The surface this binder covers is a patchwork of strands and loops, with a short stretch of helix, on a DUF167 family protein from Phyllobacteriaceae. It presents several arginines, mixed with small polar, acidic and hydrophobic residues.

Target sequence, possibly one domain of the protein: MVASFFRERDDGVELYVRLTPRAAKDTVEGVEQTADGRCHLAARVRAVPEKGEANSALEKLLAAEFGIPRKFVKVVAGSTSRLKTIRIIGNTAELAKLMMGLAGRGARSLSRHSG

The binder is a 94-residue minibinder that meets this surface with two helices.

Starting sequence: DFDRAFSRINEAVQDAFDAIERYLDRRLRRVQRRKREGGVGERELERLSREEQELIQLRSELREANERYSEWYERQYKALKKIYERLRRRFGGQ

Backbone model:
Amino acid sequence: MVASFFRERDDGVELYVRLTPRAAKDTVEGVEQTADGRCHLAARVRAVPEKGEANSALEKLLAAEFGIPRKFVKVVAGSTSRLKTIRIIGNTAELAKLMMGLAGRGARSLSRHSG
Amino acid sequence: DFDRAFSRINEAVQDAFDAIERYLDRRLRRVQRRKREGGVGERELERLSREEQELIQLRSELREANERYSEWYERQYKALKKIYERLRRRFGGQ
Repeated sequence: MVASFFRERDDGVELYVRLTPRAAKDTVEGVEQTADGRCHLAARVRAVPEKGEANSALEKLLAAEFGIPRKFVKVVAGSTSRLKTIRIIGNTAELAKLMMGLAGRGARSLSRHSG
Repeated sequence: DFDRAFSRINEAVQDAFDAIERYLDRRLRRVQRRKREGGVGERELERLSREEQELIQLRSELREANERYSEWYERQYKALKKIYERLRRRFGGQ
């Protein structure tokens, strides 16, 4: 299965996210695969990419999406790049199950379309 | 505003990286599609495979270039922000 958009760690997961700032809506769009076979989660935030505001908005969005306290979601790499690595601290098996569920749905955010 | 101006620089550069990335992905998908089609001889499959490997390598190089640019950008931002803040402390208390 397509699990290459995240990686298991002893204390949680690392998640690869492509962030589009200045968007009309905060939403998780889903898992995308580039032609070289790599995968990432696509996400959009309204926040501007200034002084870490877009990164903070991403952390908040992911925390809400996965039902995890915000303090356990951190951008750990790619702070100035659109492709970022997010560390999520928690039970690895539970988090991995959530990630696999997202991949199985074809990467559609439940909040991306209301219709 | 200093932060807004500096952010616009990075946005423009990331747009350029995105444009090159989109071109590479489109080209790579085209090569992959051609390899899956019938009627492609052994010599053409070899040429397509070489092109595919070149495109994958170029995409890797683009990613590395973005990493180097991002490190440089952060250094410039930090250095210029320090100067800006010193100026505001010294002269900006109007």

All structures and binding effects described here come from computation, and none from measurement. Each mutant is made from, and compared with, the template, meaning the best design so far. Substitutions are always in the binder, and carry forward only when a mutant becomes the template.

Problem. On helix 1, Glu11 forms a salt bridge with target Arg22 and touches target Pro49, while Gln14 rests against target Arg82. Is complex formation favoured or disfavoured by p.Glu11Phe with p.Gln14Lys?

Solution. Strongly disfavoured, the prediction says. No reliable binding arrangement emerges, so new contacts cannot be read. A lysine beside an arginine may be repelled, but the two substitutions cannot be separated.

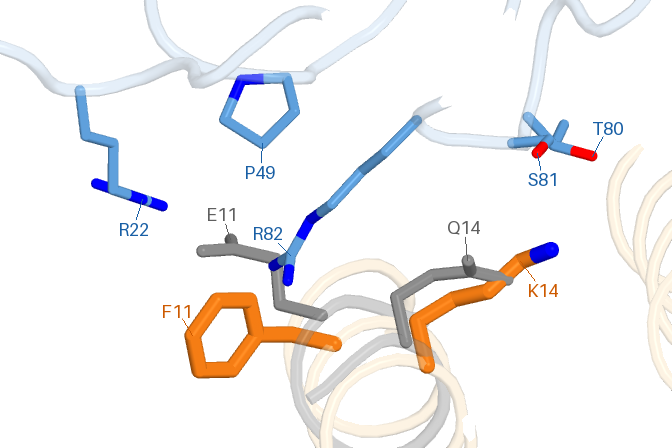
Substitutions p.Glu11Phe and p.Gln14Lys are laid onto the template's pose near target Arg22, Pro49 and Arg82, with old side chains gray, new ones orange and target residues blue. The close-ups each come from a single predicted structure, whose polar contacts are dashed; a bond that most other predictions lack is treated as absent in the text.

Problem. Binder Asn10 hydrogen-bonds to the backbone of target Thr80, and binder Asp18 forms salt bridges with target Arg18 and Arg82. Consider p.Asn10Leu with p.Asp18Trp. Does the pair raise, lower or preserve binding?

Solution. It lowers predicted binding sharply, leaving the binder's placement uncertain. Leucine's side chain cannot hydrogen-bond and tryptophan carries no charge, so either loss could contribute.

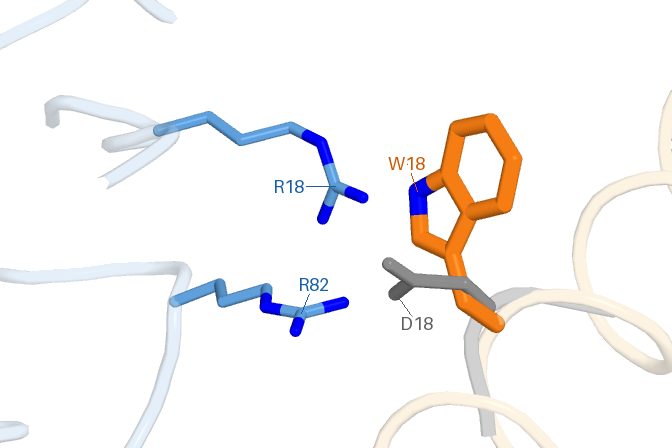
Substitution p.Asp18Trp is overlaid on the template's pose beside target Arg18 and Arg82.

Problem. Binder Gln14 and Asp15 both meet target Arg82, the latter through a salt bridge. Pick the word for binding after p.Gln14Asp and p.Asp15Trp: stronger or weaker?

Solution. Much weaker, as modelled, with no dependable structure for the complex. An acid one position earlier apparently cannot make up for a bulky ring at 15, or may itself be unwelcome.

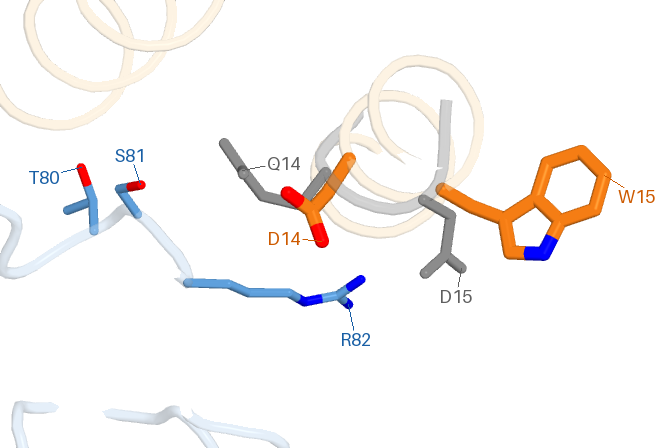
Substitutions p.Gln14Asp and p.Asp15Trp are superimposed on the template's pose by target Thr80, Ser81 and Arg82.

Problem. I'd welcome your opinion on p.Gln14Ala with p.Asp18Gln, which replace two binder residues that contact target Arg82. Does affinity go up or down?

Solution. Predicted affinity goes far down, and the binder finds no convincing position. Glutamine is polar but neutral, which hints that charge matters at 18, although trimming residue 14 may also cost packing.

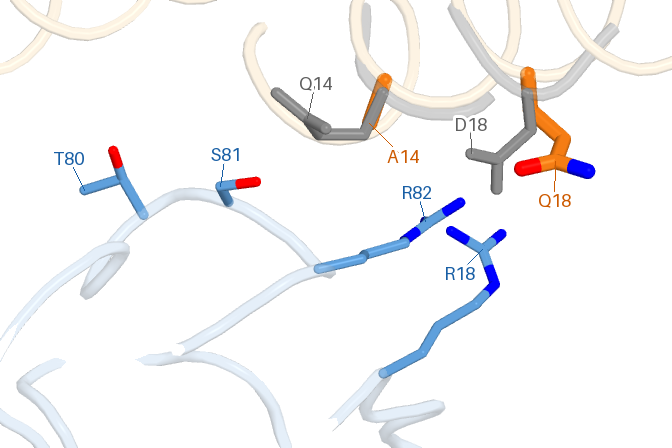
Substitutions p.Gln14Ala and p.Asp18Gln are laid onto the template's pose near target Arg18 and Arg82.

Problem. Binder Asp3 touches target Lys51, and binder Leu28 lies against target Ala35 and Asp36, with the arginine-binding Asp18 between them on helix 1. Do p.Asp3Asn, p.Asp18Leu and p.Leu28Arg make the association less stable?

Solution. Yes, it is computed to be far less stable, with no trustworthy geometry. Losing the salt bridges at 18 is a plausible cause, though not an isolated one.

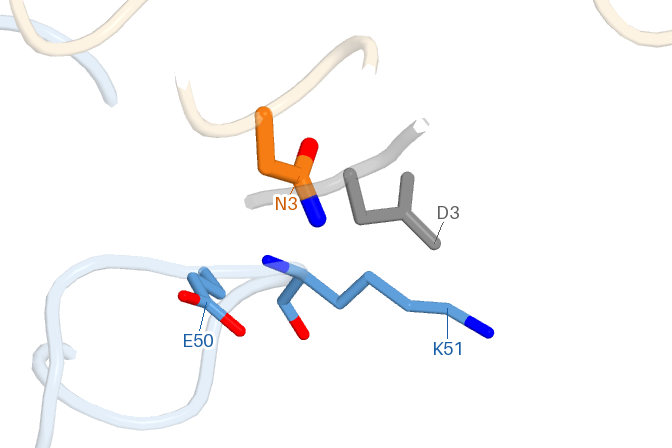
Substitution p.Asp3Asn is overlaid on the template's pose beside target Glu50 and Lys51.

Problem. Asp25 on helix 1 touches target Ala35. Glu74 on helix 2 hydrogen-bonds to target Ser79 and contacts target Thr80. Do p.Asp25Pro and p.Glu74Pro enhance binding?

Solution. No, they greatly reduce predicted binding, and the interface cannot be resolved. Proline lacks the backbone amide hydrogen that a helix relies on, so both helices may be distorted.

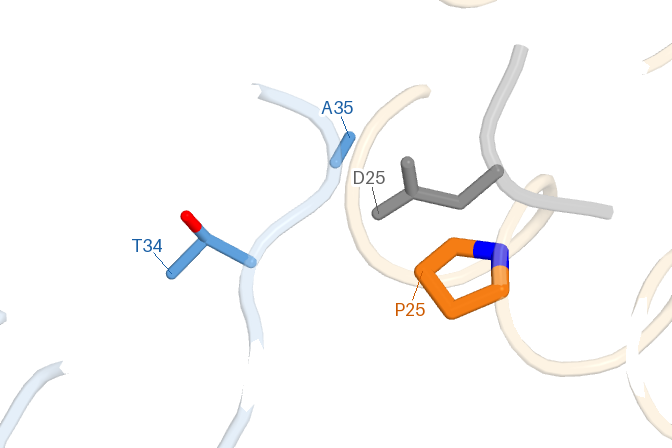
Substitution p.Asp25Pro appears with target Thr34 and Ala35.

Problem. Binder Glu11, Asp15 and Asp18 together engage target Arg22, Arg82 and Arg18. Is complex formation favoured or disfavoured by p.Glu11Leu, p.Asp15Tyr and p.Asp18Asn?

Solution. Heavily disfavoured in the prediction, which settles on no credible complex. Neutralising this whole acidic stripe probably leaves the arginines short of partners. Asparagine keeps roughly the shape of aspartate, but not its charge.

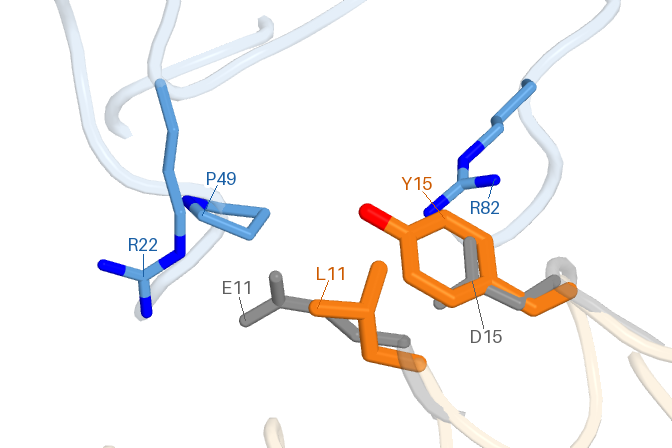
Substitutions p.Glu11Leu and p.Asp15Tyr are superimposed on the template's pose near target Arg22, Pro49 and Arg82.

Problem. Consider p.Asp18Ala, p.Glu74Lys and p.Lys81Arg. The old residues respectively pair with target Arg18 and Arg82, contact target Ser79 and Thr80, and sit near the like charge of target Lys51. Is binding raised, lowered or preserved?

Solution. Modelled binding is lowered a great deal, and no contacts can be assigned. The individual effects are unknown, but removal of Asp18 again accompanies a large loss.

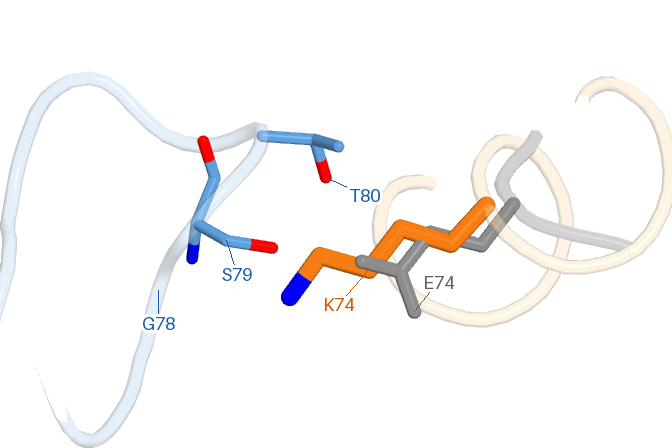
Substitution p.Glu74Lys is laid onto the template's pose by target Gly78, Ser79 and Thr80.

Problem. On helix 2, Arg59 leans on target Thr34 and Asp36, and Glu74 meets target Ser79 and Thr80. Which word fits binding after p.Arg59Lys and p.Glu74Trp: stronger or weaker?

Solution. Weaker, by prediction. Lys59 gains a salt bridge with target Asp36, Trp74 keeps the hydrogen bond to target Ser79, and binder Ser70 bonds to target Thr80. However, residue 59 leaves target Thr34, and binder Arg29 loses its bond to the backbone of target Gln33. These mixed changes do not clearly explain the decline.

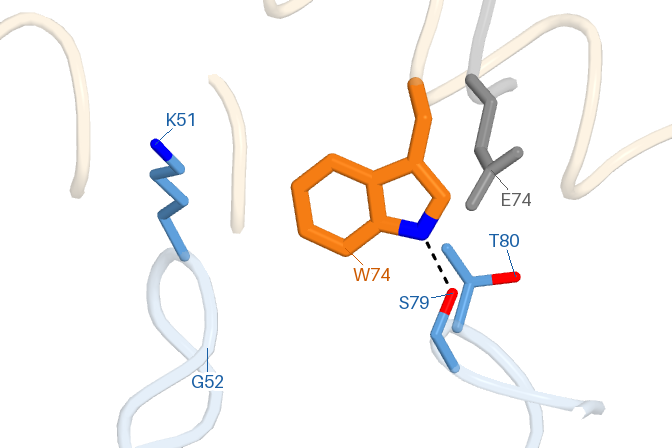
Substitution p.Glu74Trp appears with target Lys51, Ser79 and Thr80.

Problem. Binder Arg4 rests on target Glu50, and binder Glu11 on target Arg22 and Pro49. In your view, do p.Arg4Gln and p.Glu11Leu push affinity up or down?

Solution. Expected affinity goes steeply down, with no reliable bound arrangement. Each substitution removes a charge near an opposite one on the target, but neither can be singled out.

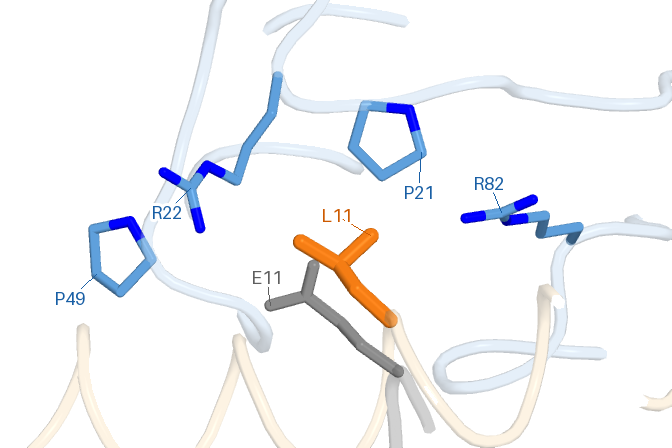
Substitution p.Glu11Leu is shown near target Pro21, Arg22, Pro49 and Arg82.

Problem. Binder Arg59 contacts target Thr34 and Asp36, whereas its neighbour Ser60 has no lasting contact. Do p.Arg59Met and p.Ser60Asn make the association less stable?

Solution. No, it is predicted to become more stable, and this mutant replaces the starting design as the template. Met59 lies against target Asp36, Asn60 hydrogen-bonds to target Arg38, and binder Asp25 gains a bond to the backbone of target Ala35. Asparagine's longer reach may help, as may having less positive charge near that arginine.

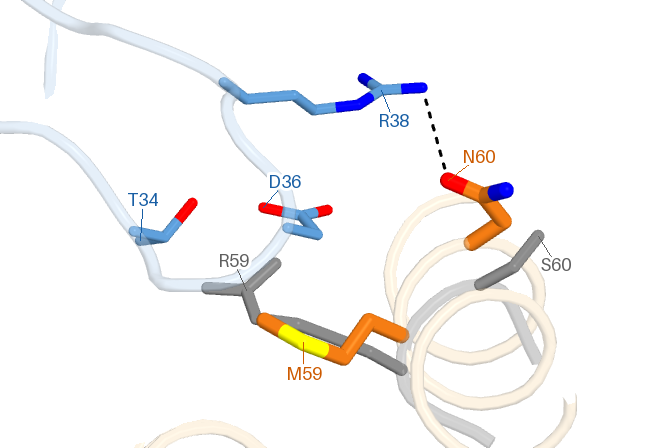
Substitutions p.Arg59Met and p.Ser60Asn appear with target Thr34, Asp36 and Arg38.

Problem. Binder Leu28 sits against target Ala35 and Asp36, while binder Arg36 makes no consistent contact. Do p.Leu28Phe and p.Arg36Glu enhance binding?

Solution. No, they markedly reduce computed binding. Phe28 touches only target Ala35, and binder Gln32 loses its hydrogen bond to that residue's backbone. The ring may fit this loop poorly, although binder Glu36, still without a steady partner, could act indirectly.

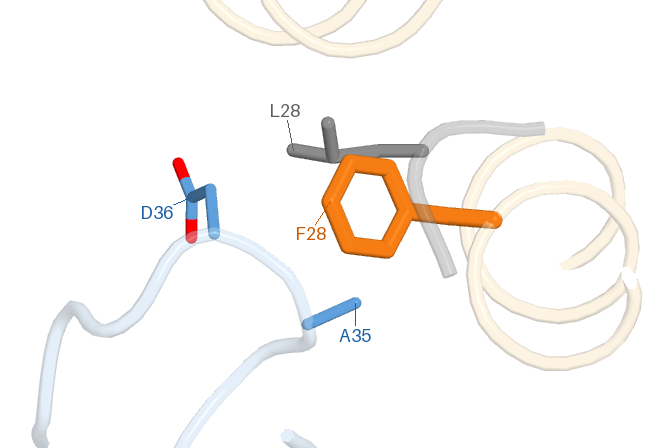
Substitution p.Leu28Phe is shown beside target Ala35 and Asp36.

Problem. Binder Glu11 pairs with target Arg22 and touches target Pro49, and binder Asp15 pairs with target Arg82. Is complex formation favoured or disfavoured by p.Glu11Leu with p.Asp15Leu?

Solution. Neither; predicted formation is about the same, and the template stays. Both salt bridges vanish, but Leu11 still touches target Pro49, and binder Gln14 now hydrogen-bonds to target Arg82 and contacts target Ser81, perhaps compensating. These two acids seem dispensable here, where Asp18 remains, so the earlier losses involving p.Glu11Leu may owe more to its companions or to the older template.

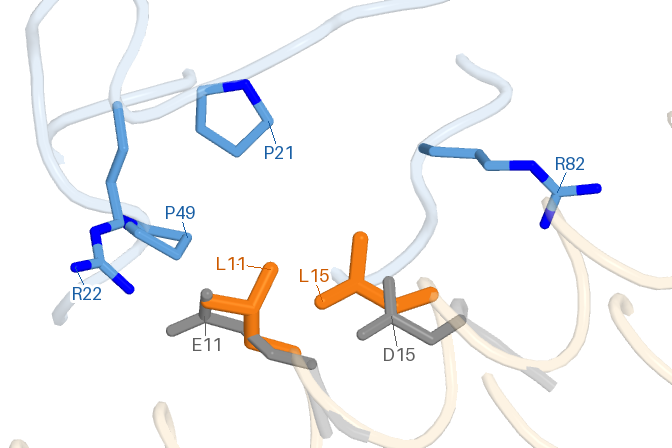
Substitutions p.Glu11Leu and p.Asp15Leu appear with target Arg22, Pro49 and Arg82.

Problem. Consider p.Asp15Trp, p.Asp18Pro and p.Asp25Glu. The first two aspartates form salt bridges with target arginines, and the third bonds to the backbone of target Ala35. Do the substitutions raise, lower or preserve binding?

Solution. They lower predicted binding severely, leaving no well-defined complex. Proline at 18 removes a charge and may bend the helix, making it a likely contributor.

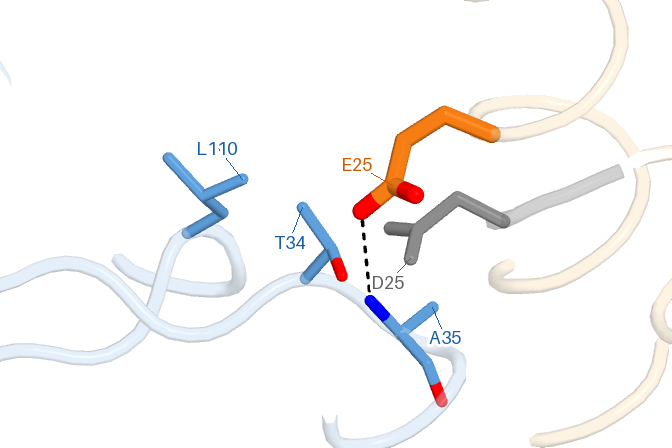
Substitution p.Asp25Glu is shown near target Thr34, Ala35 and Leu110.

Problem. Binder Ser7 hydrogen-bonds to the backbone of target Pro49. Binder Arg63 forms a salt bridge with target Asp36 and lies against the like-charged target Arg38. Choose the word for binding after p.Ser7Ala and p.Arg63Tyr: stronger or weaker?

Solution. Stronger, as modelled, and both substitutions join the template. Ala7 touches target Glu50, and Tyr63 packs against target Arg38 and Leu83. Binder Gln14 and Asn66 gain hydrogen bonds to the target's Arg82 backbone and Ser81, respectively, and binder Asp25 meets target Thr34. Trading charge repulsion for aromatic packing plausibly outweighs the lost bonds, though helix-friendly alanine may share the credit.

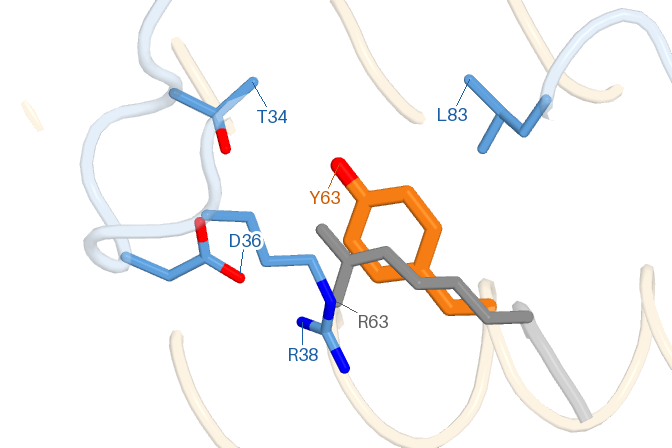
Substitution p.Arg63Tyr appears with target Asp36, Arg38 and Leu83.

Problem. Binder Met59 touches target Asp36, Tyr63 touches target Arg38 and Leu83, and Glu74 meets target Ser79 and Thr80. Would you expect p.Met59Arg, p.Tyr63Phe and p.Glu74Tyr to push affinity up or down?

Solution. Far down, in the prediction. Arg59 bonds to target Thr34 and Asp36, and binder Asp3 gains a salt bridge with target Lys51. Yet Phe63 loses target Arg38, Tyr74 loses target Ser79, and helix 1 gives up contacts with target Arg82, Leu110 and Thr34. The fit may shift as a whole; added salt bridges are no guarantee of improvement.

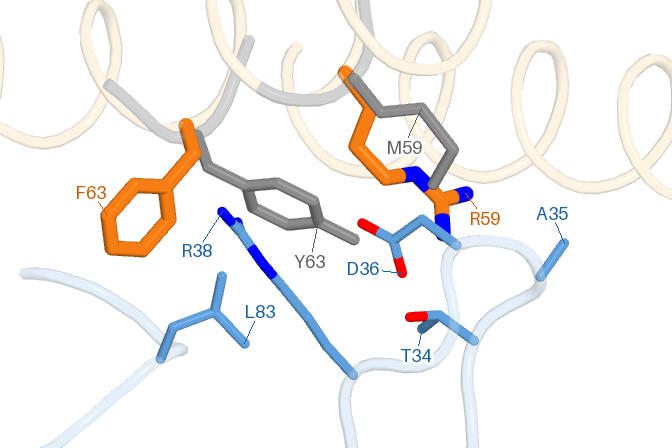
Substitutions p.Met59Arg and p.Tyr63Phe are shown near target Thr34, Asp36, Arg38 and Leu83.

Problem. Binder Phe6 and Arg8 have no persistent target contacts, while Glu74 bonds to target Ser79 and touches target Thr80. Do p.Phe6Met, p.Arg8Glu and p.Glu74Lys make the association less stable?

Solution. No, it is computed to be more stable, and this mutant becomes the template. Met6 and Glu8 also lack steady contacts, and Lys74 keeps only target Thr80. Binder Asp3 gains a salt bridge with target Lys51 and binder Ser70 meets target Ser81, while binder Glu11, Gln14 and Arg29 lose bonds to the target's Arg22, Arg82 backbone and Ser109, respectively. The contacts leave the gain unexplained, although a more negative helix 1 might suit the target's arginines at a distance.

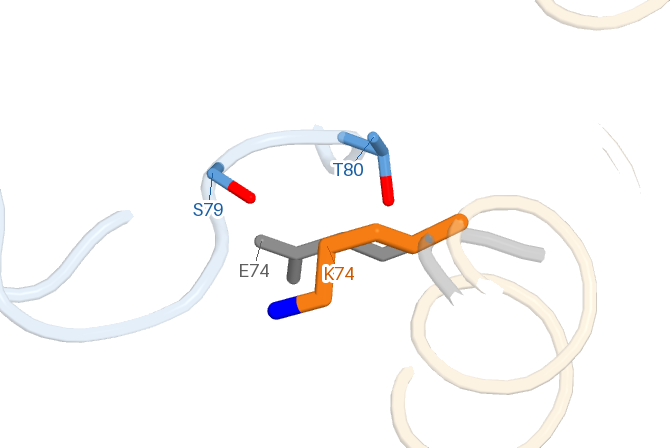
Substitution p.Glu74Lys appears beside target Ser79 and Thr80.

That mutant is the best design overall, predicted to bind far better than the start. It carries p.Phe6Met, p.Ser7Ala, p.Arg8Glu, p.Arg59Met, p.Ser60Asn, p.Arg63Tyr and p.Glu74Lys.

Final sequence: DFDRAMAEINEAVQDAFDAIERYLDRRLRRVQRRKREGGVGERELERLSREEQELIQLMNELYEANERYSEWYKRQYKALKKIYERLRRRFGGQ

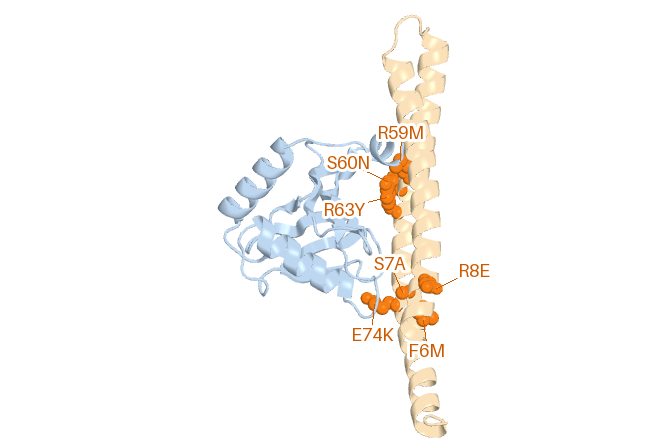
The whole final complex shows the target in pale blue and the binder in pale orange, with side chains that differ from the start as orange spheres.

For this target, the predictions favour an acidic face on binder helix 1. Asp18 bridges target Arg18 and Arg82, supported by binder Glu21 and the more replaceable Glu11 and Asp15. Every mutant lacking Asp18 fares far worse, though none changes it alone. Polar side chains at binder positions 10, 25, 29 and 32 hold the target's backbone, and leucine appears to suit 28.

On helix 2, they favour neutral residues facing target Asp36, Arg38 and Leu83: methionine at 59, a hydrogen-bonding asparagine at 60 and tyrosine at 63. Position 74 need not be acidic. They argue against prolines within the helices and against stripping the acidic face, and suggest caution with bulky aromatics at 11, 15, 18, 28 and 74, which appear only in combinations predicted to bind more weakly.